Mutating a helical minibinder against ribosomal protein S17

The target was 30S ribosomal protein S17 (annotated as chloroplastic) from Katanobacteria: MSRKKLKGTIKRVSGKNTVGVEVVRVYHHPRYRKRILTSKVYLAHIEGADAVVGMHATIEESRPISKRKRWLVLELNGKPVGKLEKPPTVKKQVRKVSRRKKQ

The starting binder had 83 residues: SELETRIFQQIVKTKNLIEEVLRKMDSGEASEEDLRRVIEARDMLKALEREYLEENEEPDEEIIELFEDMIMLLEDIIKDLQQ

Folding the sequences together gives this model.
């Protein structure tokens, strides 16, 4: 089961573990044949990182964390956030950029 | 990535500029400075799009679509302001 992911920008920090992520879209209006700018703010849960307004965020749809919070922040400014995982997950990442050859 | 962070920061700045300029156009308050700001934003998005394409062999089509849609919206506004 794949979960929907959206990319946007931190618009506000609403609480210790809650952020609003603004996702911008431009739609072509089918009737008027013109472009319409729109955005939507998604309430997302964040753990293990401090967000600042203006940061780029990637969010993923999840089971409701609270009544209105159905998104998790996966990344801030391209860096993963969230709870640490056990080493087996890390071994998959050994193939990336050869940690030994970090340059 | 750092480039994607720069891209989305610029997209939000440009969204805010577009909303401001459209509001000014509706009230008859848009100025020559507003035209310069919109032209500059369009050029900045074009430059960022080139950089994104140069860095990525398989770029995210949704990001490219967002670039092109926003650039075209800015070009529409420029035409309206120049009349």

The binder laid helices 1 and 3 across the target's strands. Helix 1 ran from target Lys7, His56 and Asn77, past Thr9, Glu22 and Val24, to Leu37, while helix 3 covered target Val26 and Arg35. All structures and effects here are computed predictions, plausible but not confirmed by measurement. Each mutant was compared with its parent, the best design up to that point, and mutations always refer to the binder.

1. L73A+D76E changed two neighbours of target Arg35: Leu73 lay against it and Asp76 formed a salt bridge with it. Predicted binding was reduced, and the mutant had no reliable placement on the target. Alanine may have left the arginine's aliphatic stem uncovered, or the longer glutamate may have misplaced the charge.

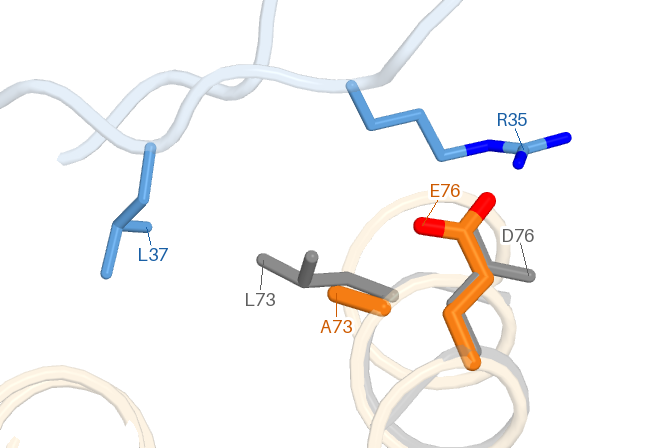
L73A+D76E beside target Arg35 and Leu37, overlaid on the parent's pose, with old side chains gray, new ones orange and target residues blue. Here and below, any dashes link polar atoms that lie close in one sampled model; the description keeps to bonds found in a majority of the models.

2. In K15Y+M72W+L73D, the original Lys15 had paired with target Glu22 and stretched over Val24 and Leu37, while binder Met72 and Leu73 flanked target Arg35. The calculation disfavored this mutant and found no convincing docking. Tyrosine cannot supply lysine's positive charge, which is one plausible cause, though either helix 3 mutation could have contributed.

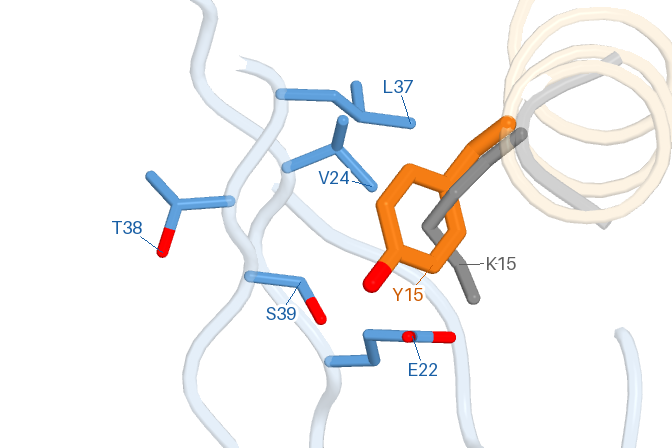
K15Y on the parent's pose, among target Glu22, Val24, Leu37, Thr38 and Ser39.

3. E19N+E40R+M72A replaced Glu19, which grazed target Leu37, Glu40 on helix 2, which had no regular partner, and Met72 beside target Arg35. The result was a predicted loss. The binding mode became uncertain, and the few contacts involved did not reveal which mutation was responsible.

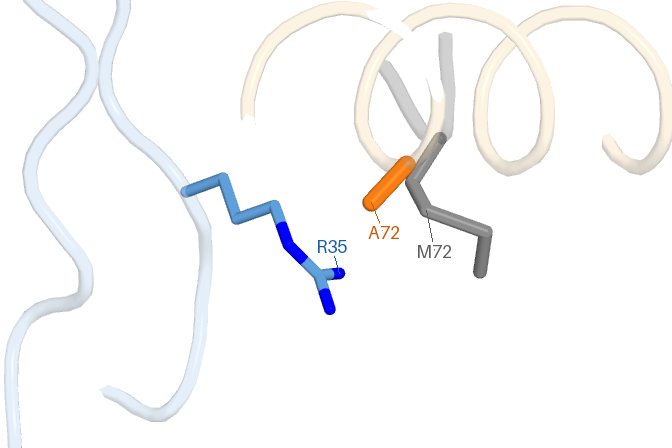
M72A next to target Arg35.

4. E4S+E19P+D60L altered Glu4, salt-bridged to target Lys7, loop residue Asp60, just within reach of that lysine, and Glu19 at the edge of target Leu37. The set was expected to hurt, and no well-defined complex emerged. Removing both acids probably left the lysine uncompensated, and proline, lacking a backbone NH, may have distorted helix 1.

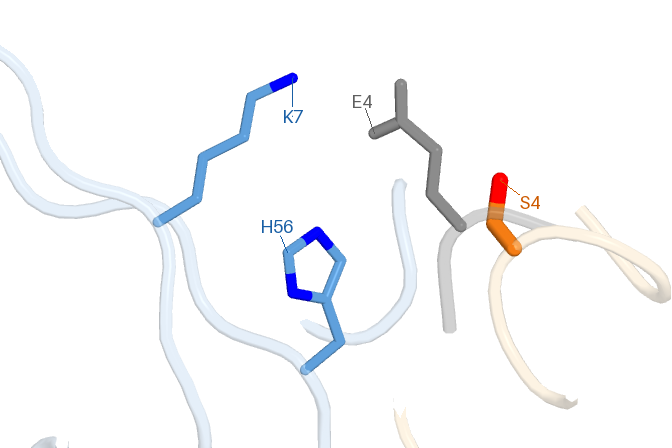
E4S on the parent's pose, near target Lys7 and His56.

5. F8W+E19F+L73A changed Phe8, which rested against target Lys7 and His56, along with Glu19 near target Leu37 and Leu73 on target Arg35. It was predicted to impair binding, and the binder could not be placed with confidence. The indole may have been too large for its spot, though L73A had also featured in an earlier loss.

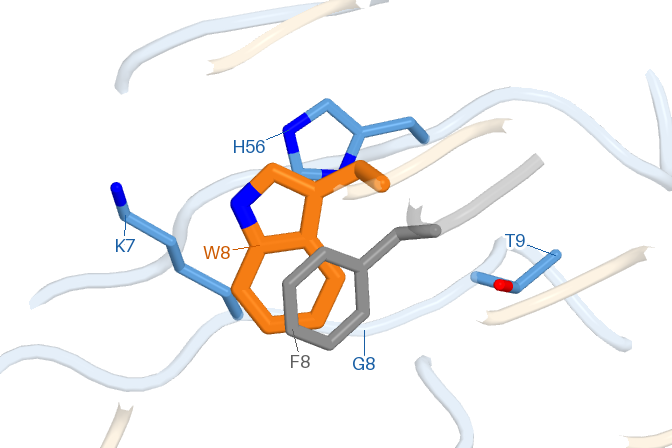
F8W with target Lys7, Gly8, Thr9 and His56.

6. E19V+L66W+D76E involved two glancing contacts, Glu19 with target Leu37 and Leu66 with target Val24 and Val26, plus the Asp76 bridge to target Arg35. Predicted binding fell, leaving no dependable pose. Tryptophan might have crowded the valines, but valine's poor helix propensity and the lengthened acid were also candidates.

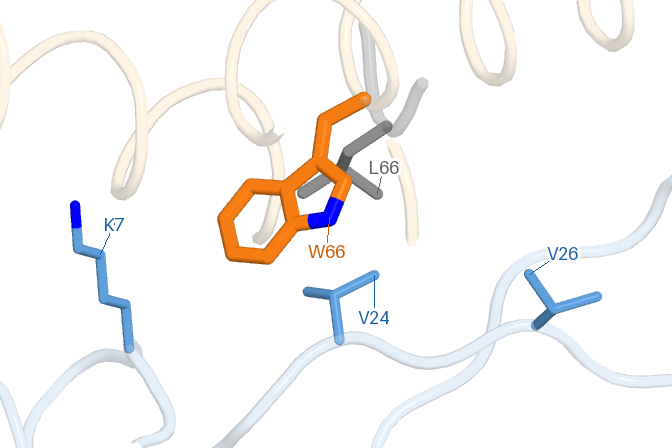
L66W near target Lys7, Val24 and Val26.

7. T5V+E57P replaced Thr5, which sat against target His56 and Asn77, and Glu57, a loop residue outside the interface. The pair was predicted to improve binding, and this mutant became the parent. Val5 kept the same partners, and Pro57 made no lasting contact. Exchanging a hydroxyl for a methyl may have made burial cheaper at unchanged shape, while proline may have stiffened the loop; the two effects were not separated.

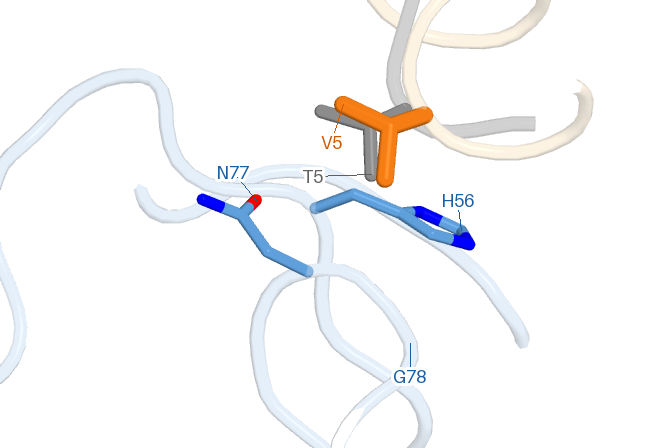
T5V beside target His56, Asn77 and Gly78.

8. I18T+M72P+D76K changed Ile18, in contact with target Leu37, and Met72 and Asp76, both partners of target Arg35. A large predicted loss followed, with no credible complex. Each mutation had a likely cost: threonine offered less nonpolar surface, proline interrupted helix 3, and lysine faced the arginine with a like charge.

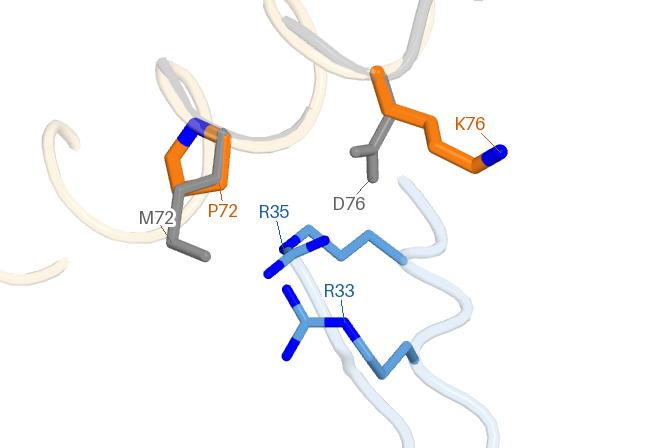
M72P+D76K on the parent's pose, with target Arg33 and Arg35.

9. E62D+E68R altered two helix 3 glutamates, of which Glu62 brushed target Lys5 and Glu68 had no regular partner. The calculation favored the pair, and both were carried forward. Neither new side chain engaged the target steadily, but binder Glu4 gained a hydrogen bond to target His56. A small change in seating could explain that, so the benefit was probably indirect.

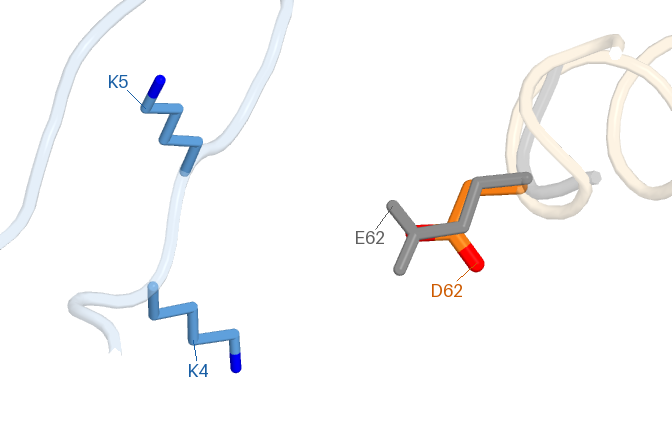
E62D with target Lys4 and Lys5.

10. I11R+M72I+L73I replaced Ile11, which covered target Val24, and the two nonpolar residues against target Arg35. Predicted binding was sharply reduced, and the pose became unreliable. Burying an arginine against a valine would likely be costly, and two beta-branched isoleucines may also have fitted helix 3 poorly.

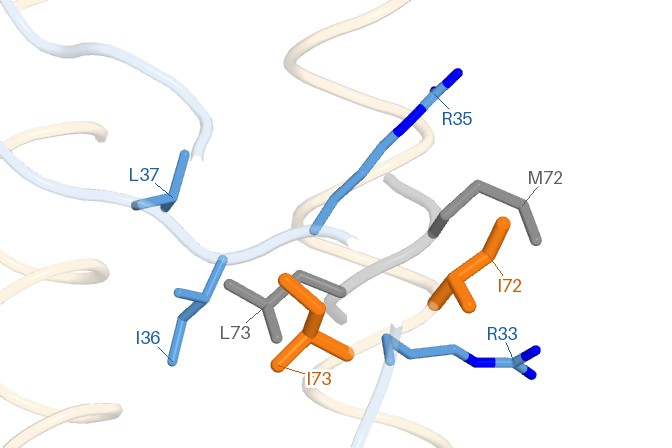
M72I+L73I near target Arg33, Arg35, Ile36 and Leu37.

11. F8L+L66F+M70E changed Phe8, on target Lys7 and His56, and two marginal contacts, Leu66 by target Val24 and Met70 by target Val26 and Leu37. This mutant was strongly disfavored and had no settled orientation. Plausible reasons included losing the flat ring at position 8, adding bulk at 66 and bringing a carboxylate near nonpolar target residues.

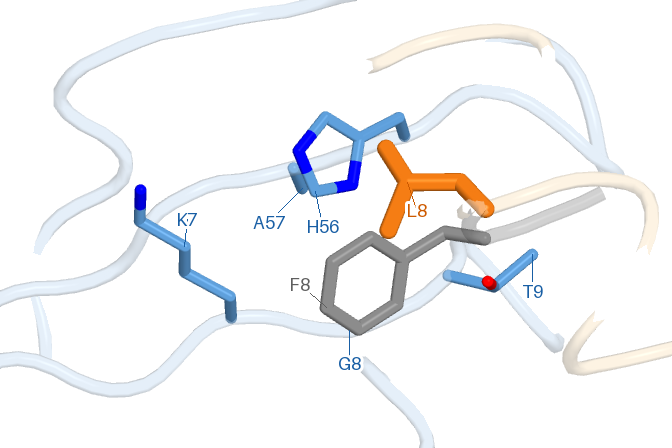
F8L on the parent's pose, with target Lys7, Gly8, Thr9, His56 and Ala57.

12. In V12L+D69I, the original Val12 had touched target Thr9, and Asp69 had lain over target Val26. The pair was expected to hurt badly, and no trustworthy contacts could be read from it. Since both replacements were nonpolar and somewhat bulkier, shape probably mattered more than added hydrophobic surface at one or both positions.

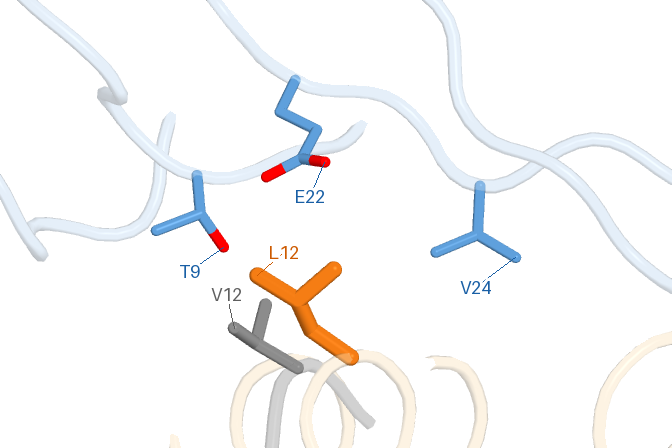
V12L beside target Thr9, Glu22 and Val24.

13. L22Q+E54R+E61K changed one residue in each helix, none in sustained contact with the target. Predicted binding improved, making this the next parent. The new side chains stayed out of the interface, but binder Leu73 now reached target Leu37 as well. Adding positive charge would hardly attract so basic a target, so I suspect an effect on the helical bundle itself, though the contacts did not establish one.

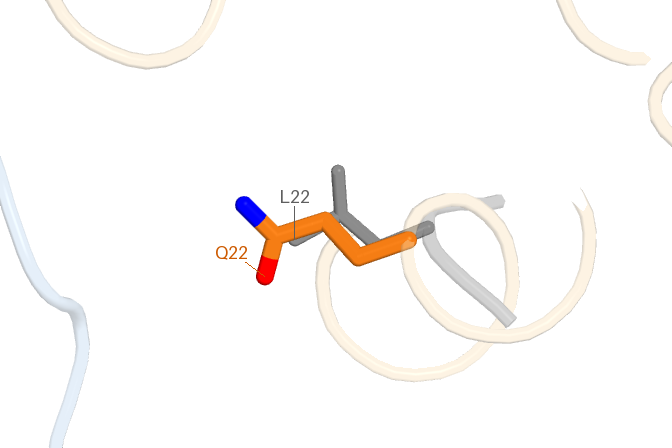
L22Q, with no target residue close enough to draw.

14. F8D+D60S+I63V altered three residues around target Lys7: Phe8 and Ile63 pressed against it, and Asp60 just reached it. The set was predicted to impair binding severely, and its position on the target was unresolved. Although aspartate could in principle pair with lysine, it probably could not replace the ring's broad surface, and the other two mutations trimmed the same patch.

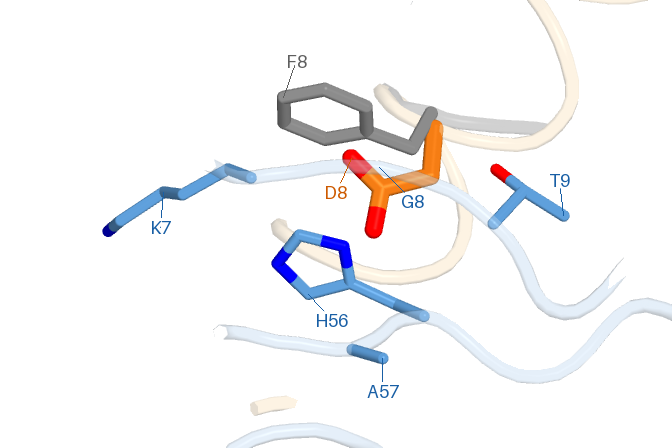
F8D on the parent's pose, among target Lys7, Gly8, Thr9, His56 and Ala57.

15. F8Y+I63F changed Phe8, against target Lys7 and His56, and Ile63, also against that lysine. The predicted loss was large. Tyr8 still lay on target Lys7, Gly8 and His56, but Phe63 made no consistent contact. Farther along helix 1, Lys15 lost its packing against target Glu22 and moved away from the like charge of target Lys11. The added hydroxyl or the bulkier residue 63 may have shifted the binder's seating.

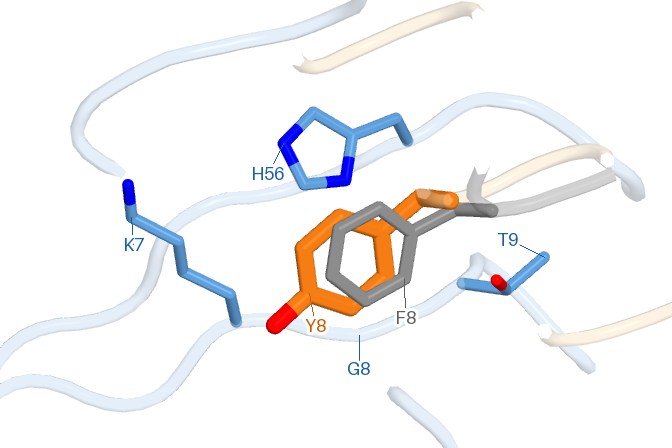
F8Y with target Lys7, Gly8, Thr9 and His56.

16. S27R+F67L+M72A replaced Ser27 and Phe67, neither a regular contact, and Met72 on target Arg35. This gave a predicted gain, and all three passed into the parent. Ala72 still touched the arginine, while Arg27 and Leu67 stayed off the target. A long side chain at 72 thus seemed dispensable, suggesting that the loss in mutant 3 came from its other mutations or its different background. The contacts did not explain the gain itself.

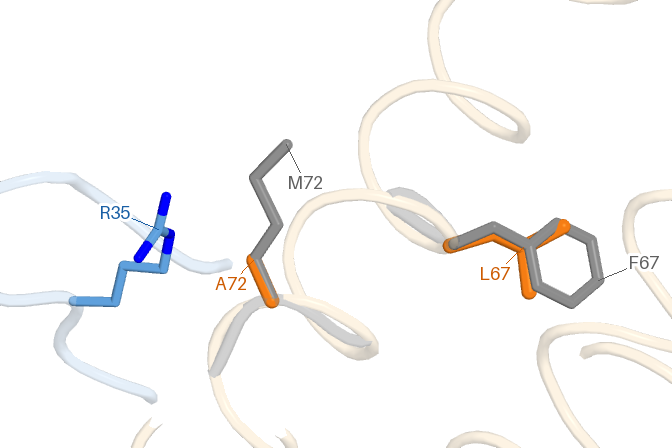
M72A+F67L with target Arg35.

17. E19W+K46R+I64V changed Glu19, on the fringe of target Leu37, and Lys46 and Ile64, both outside the interface. Predicted binding was essentially unchanged, so the parent was retained. Trp19 lay against target Leu37 and Thr38 and hydrogen-bonded to the Leu37 backbone. However, binder Glu4 lost its packing with target Lys7 and His56, as did Lys15 with target Val24. Gains at one end of helix 1 may have been cancelled by loosening elsewhere.

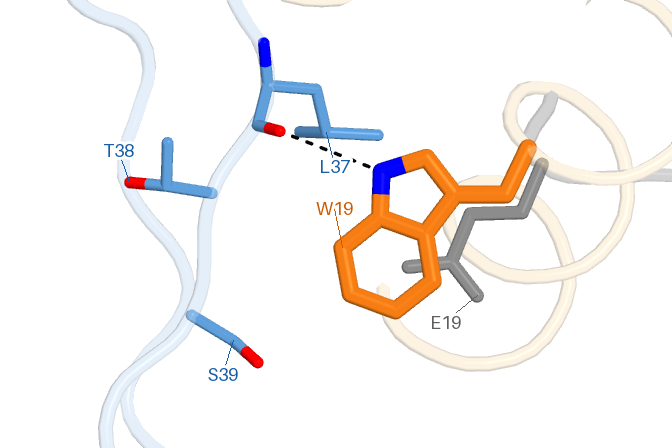
E19W beside target Leu37, Thr38 and Ser39.

18. V5I+I11A+I63F altered Val5 on target His56 and Asn77, Ile11 on target Val24, and Ile63, now only skimming target Lys7. The calculation strongly disfavored it and yielded no clear binding mode. Alanine probably left a gap over the target valine, although Ile5 may have been too large and I63F had already appeared in another large loss.

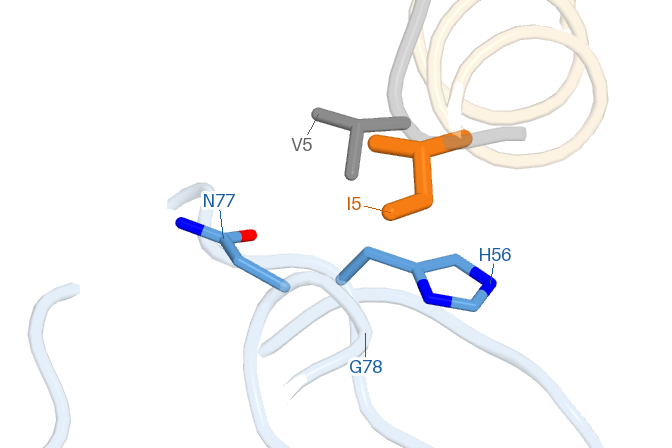
V5I near target His56, Asn77 and Gly78.

The best design was mutant 16, whose predicted binding was far better than the start's. It combined T5V+E57P, E62D+E68R, L22Q+E54R+E61K and S27R+F67L+M72A in a confidently modelled complex.

Its sequence was: SELEVRIFQQIVKTKNLIEEVQRKMDRGEASEEDLRRVIEARDMLKALEREYLRENPEPDKDIIELLRDMIALLEDIIKDLQQ

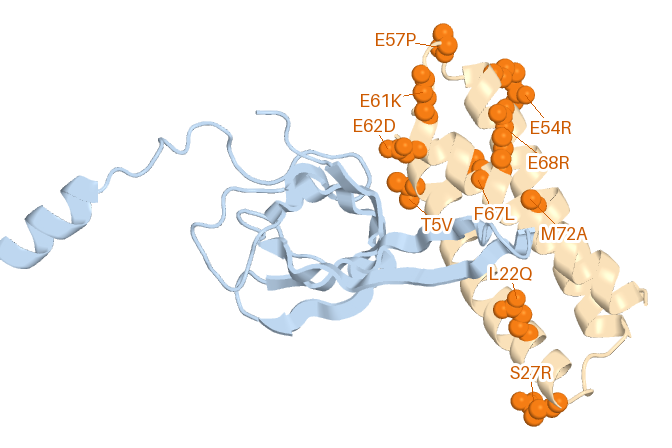
The final complex, with the target pale blue, the binder pale orange and side chains that differ from the start as orange spheres.

The predictions favored a closely fitted nonpolar stripe bordered by salt bridges. On helix 1, that meant a compact valine at 5 against target His56 and Asn77, and phenylalanine at 8 over target Lys7, Gly8 and His56. Branched aliphatic residues at 11, 12 and 18 met target Val24, Thr9 and Leu37, respectively. On helix 3, Leu66 met target Val24, Asp69 covered target Val26, and Leu73 spanned target Arg35 and Leu37, while alanine sufficed at 72. The charges were matched locally: binder Glu4 and Asp60 with target Lys7, binder Lys15 with target Glu22, and binder Asp76 with target Arg35.

The calculation disfavored every mutant that replaced Phe8, Ile11, Leu73 or Asp76, and those that put proline in a contact helix or new charge on the nonpolar face. Because mutations always came in groups, these individual preferences remain inferences. The predicted gains came from keeping the central contacts while making modest changes at the rim and adjusting the scaffold behind it.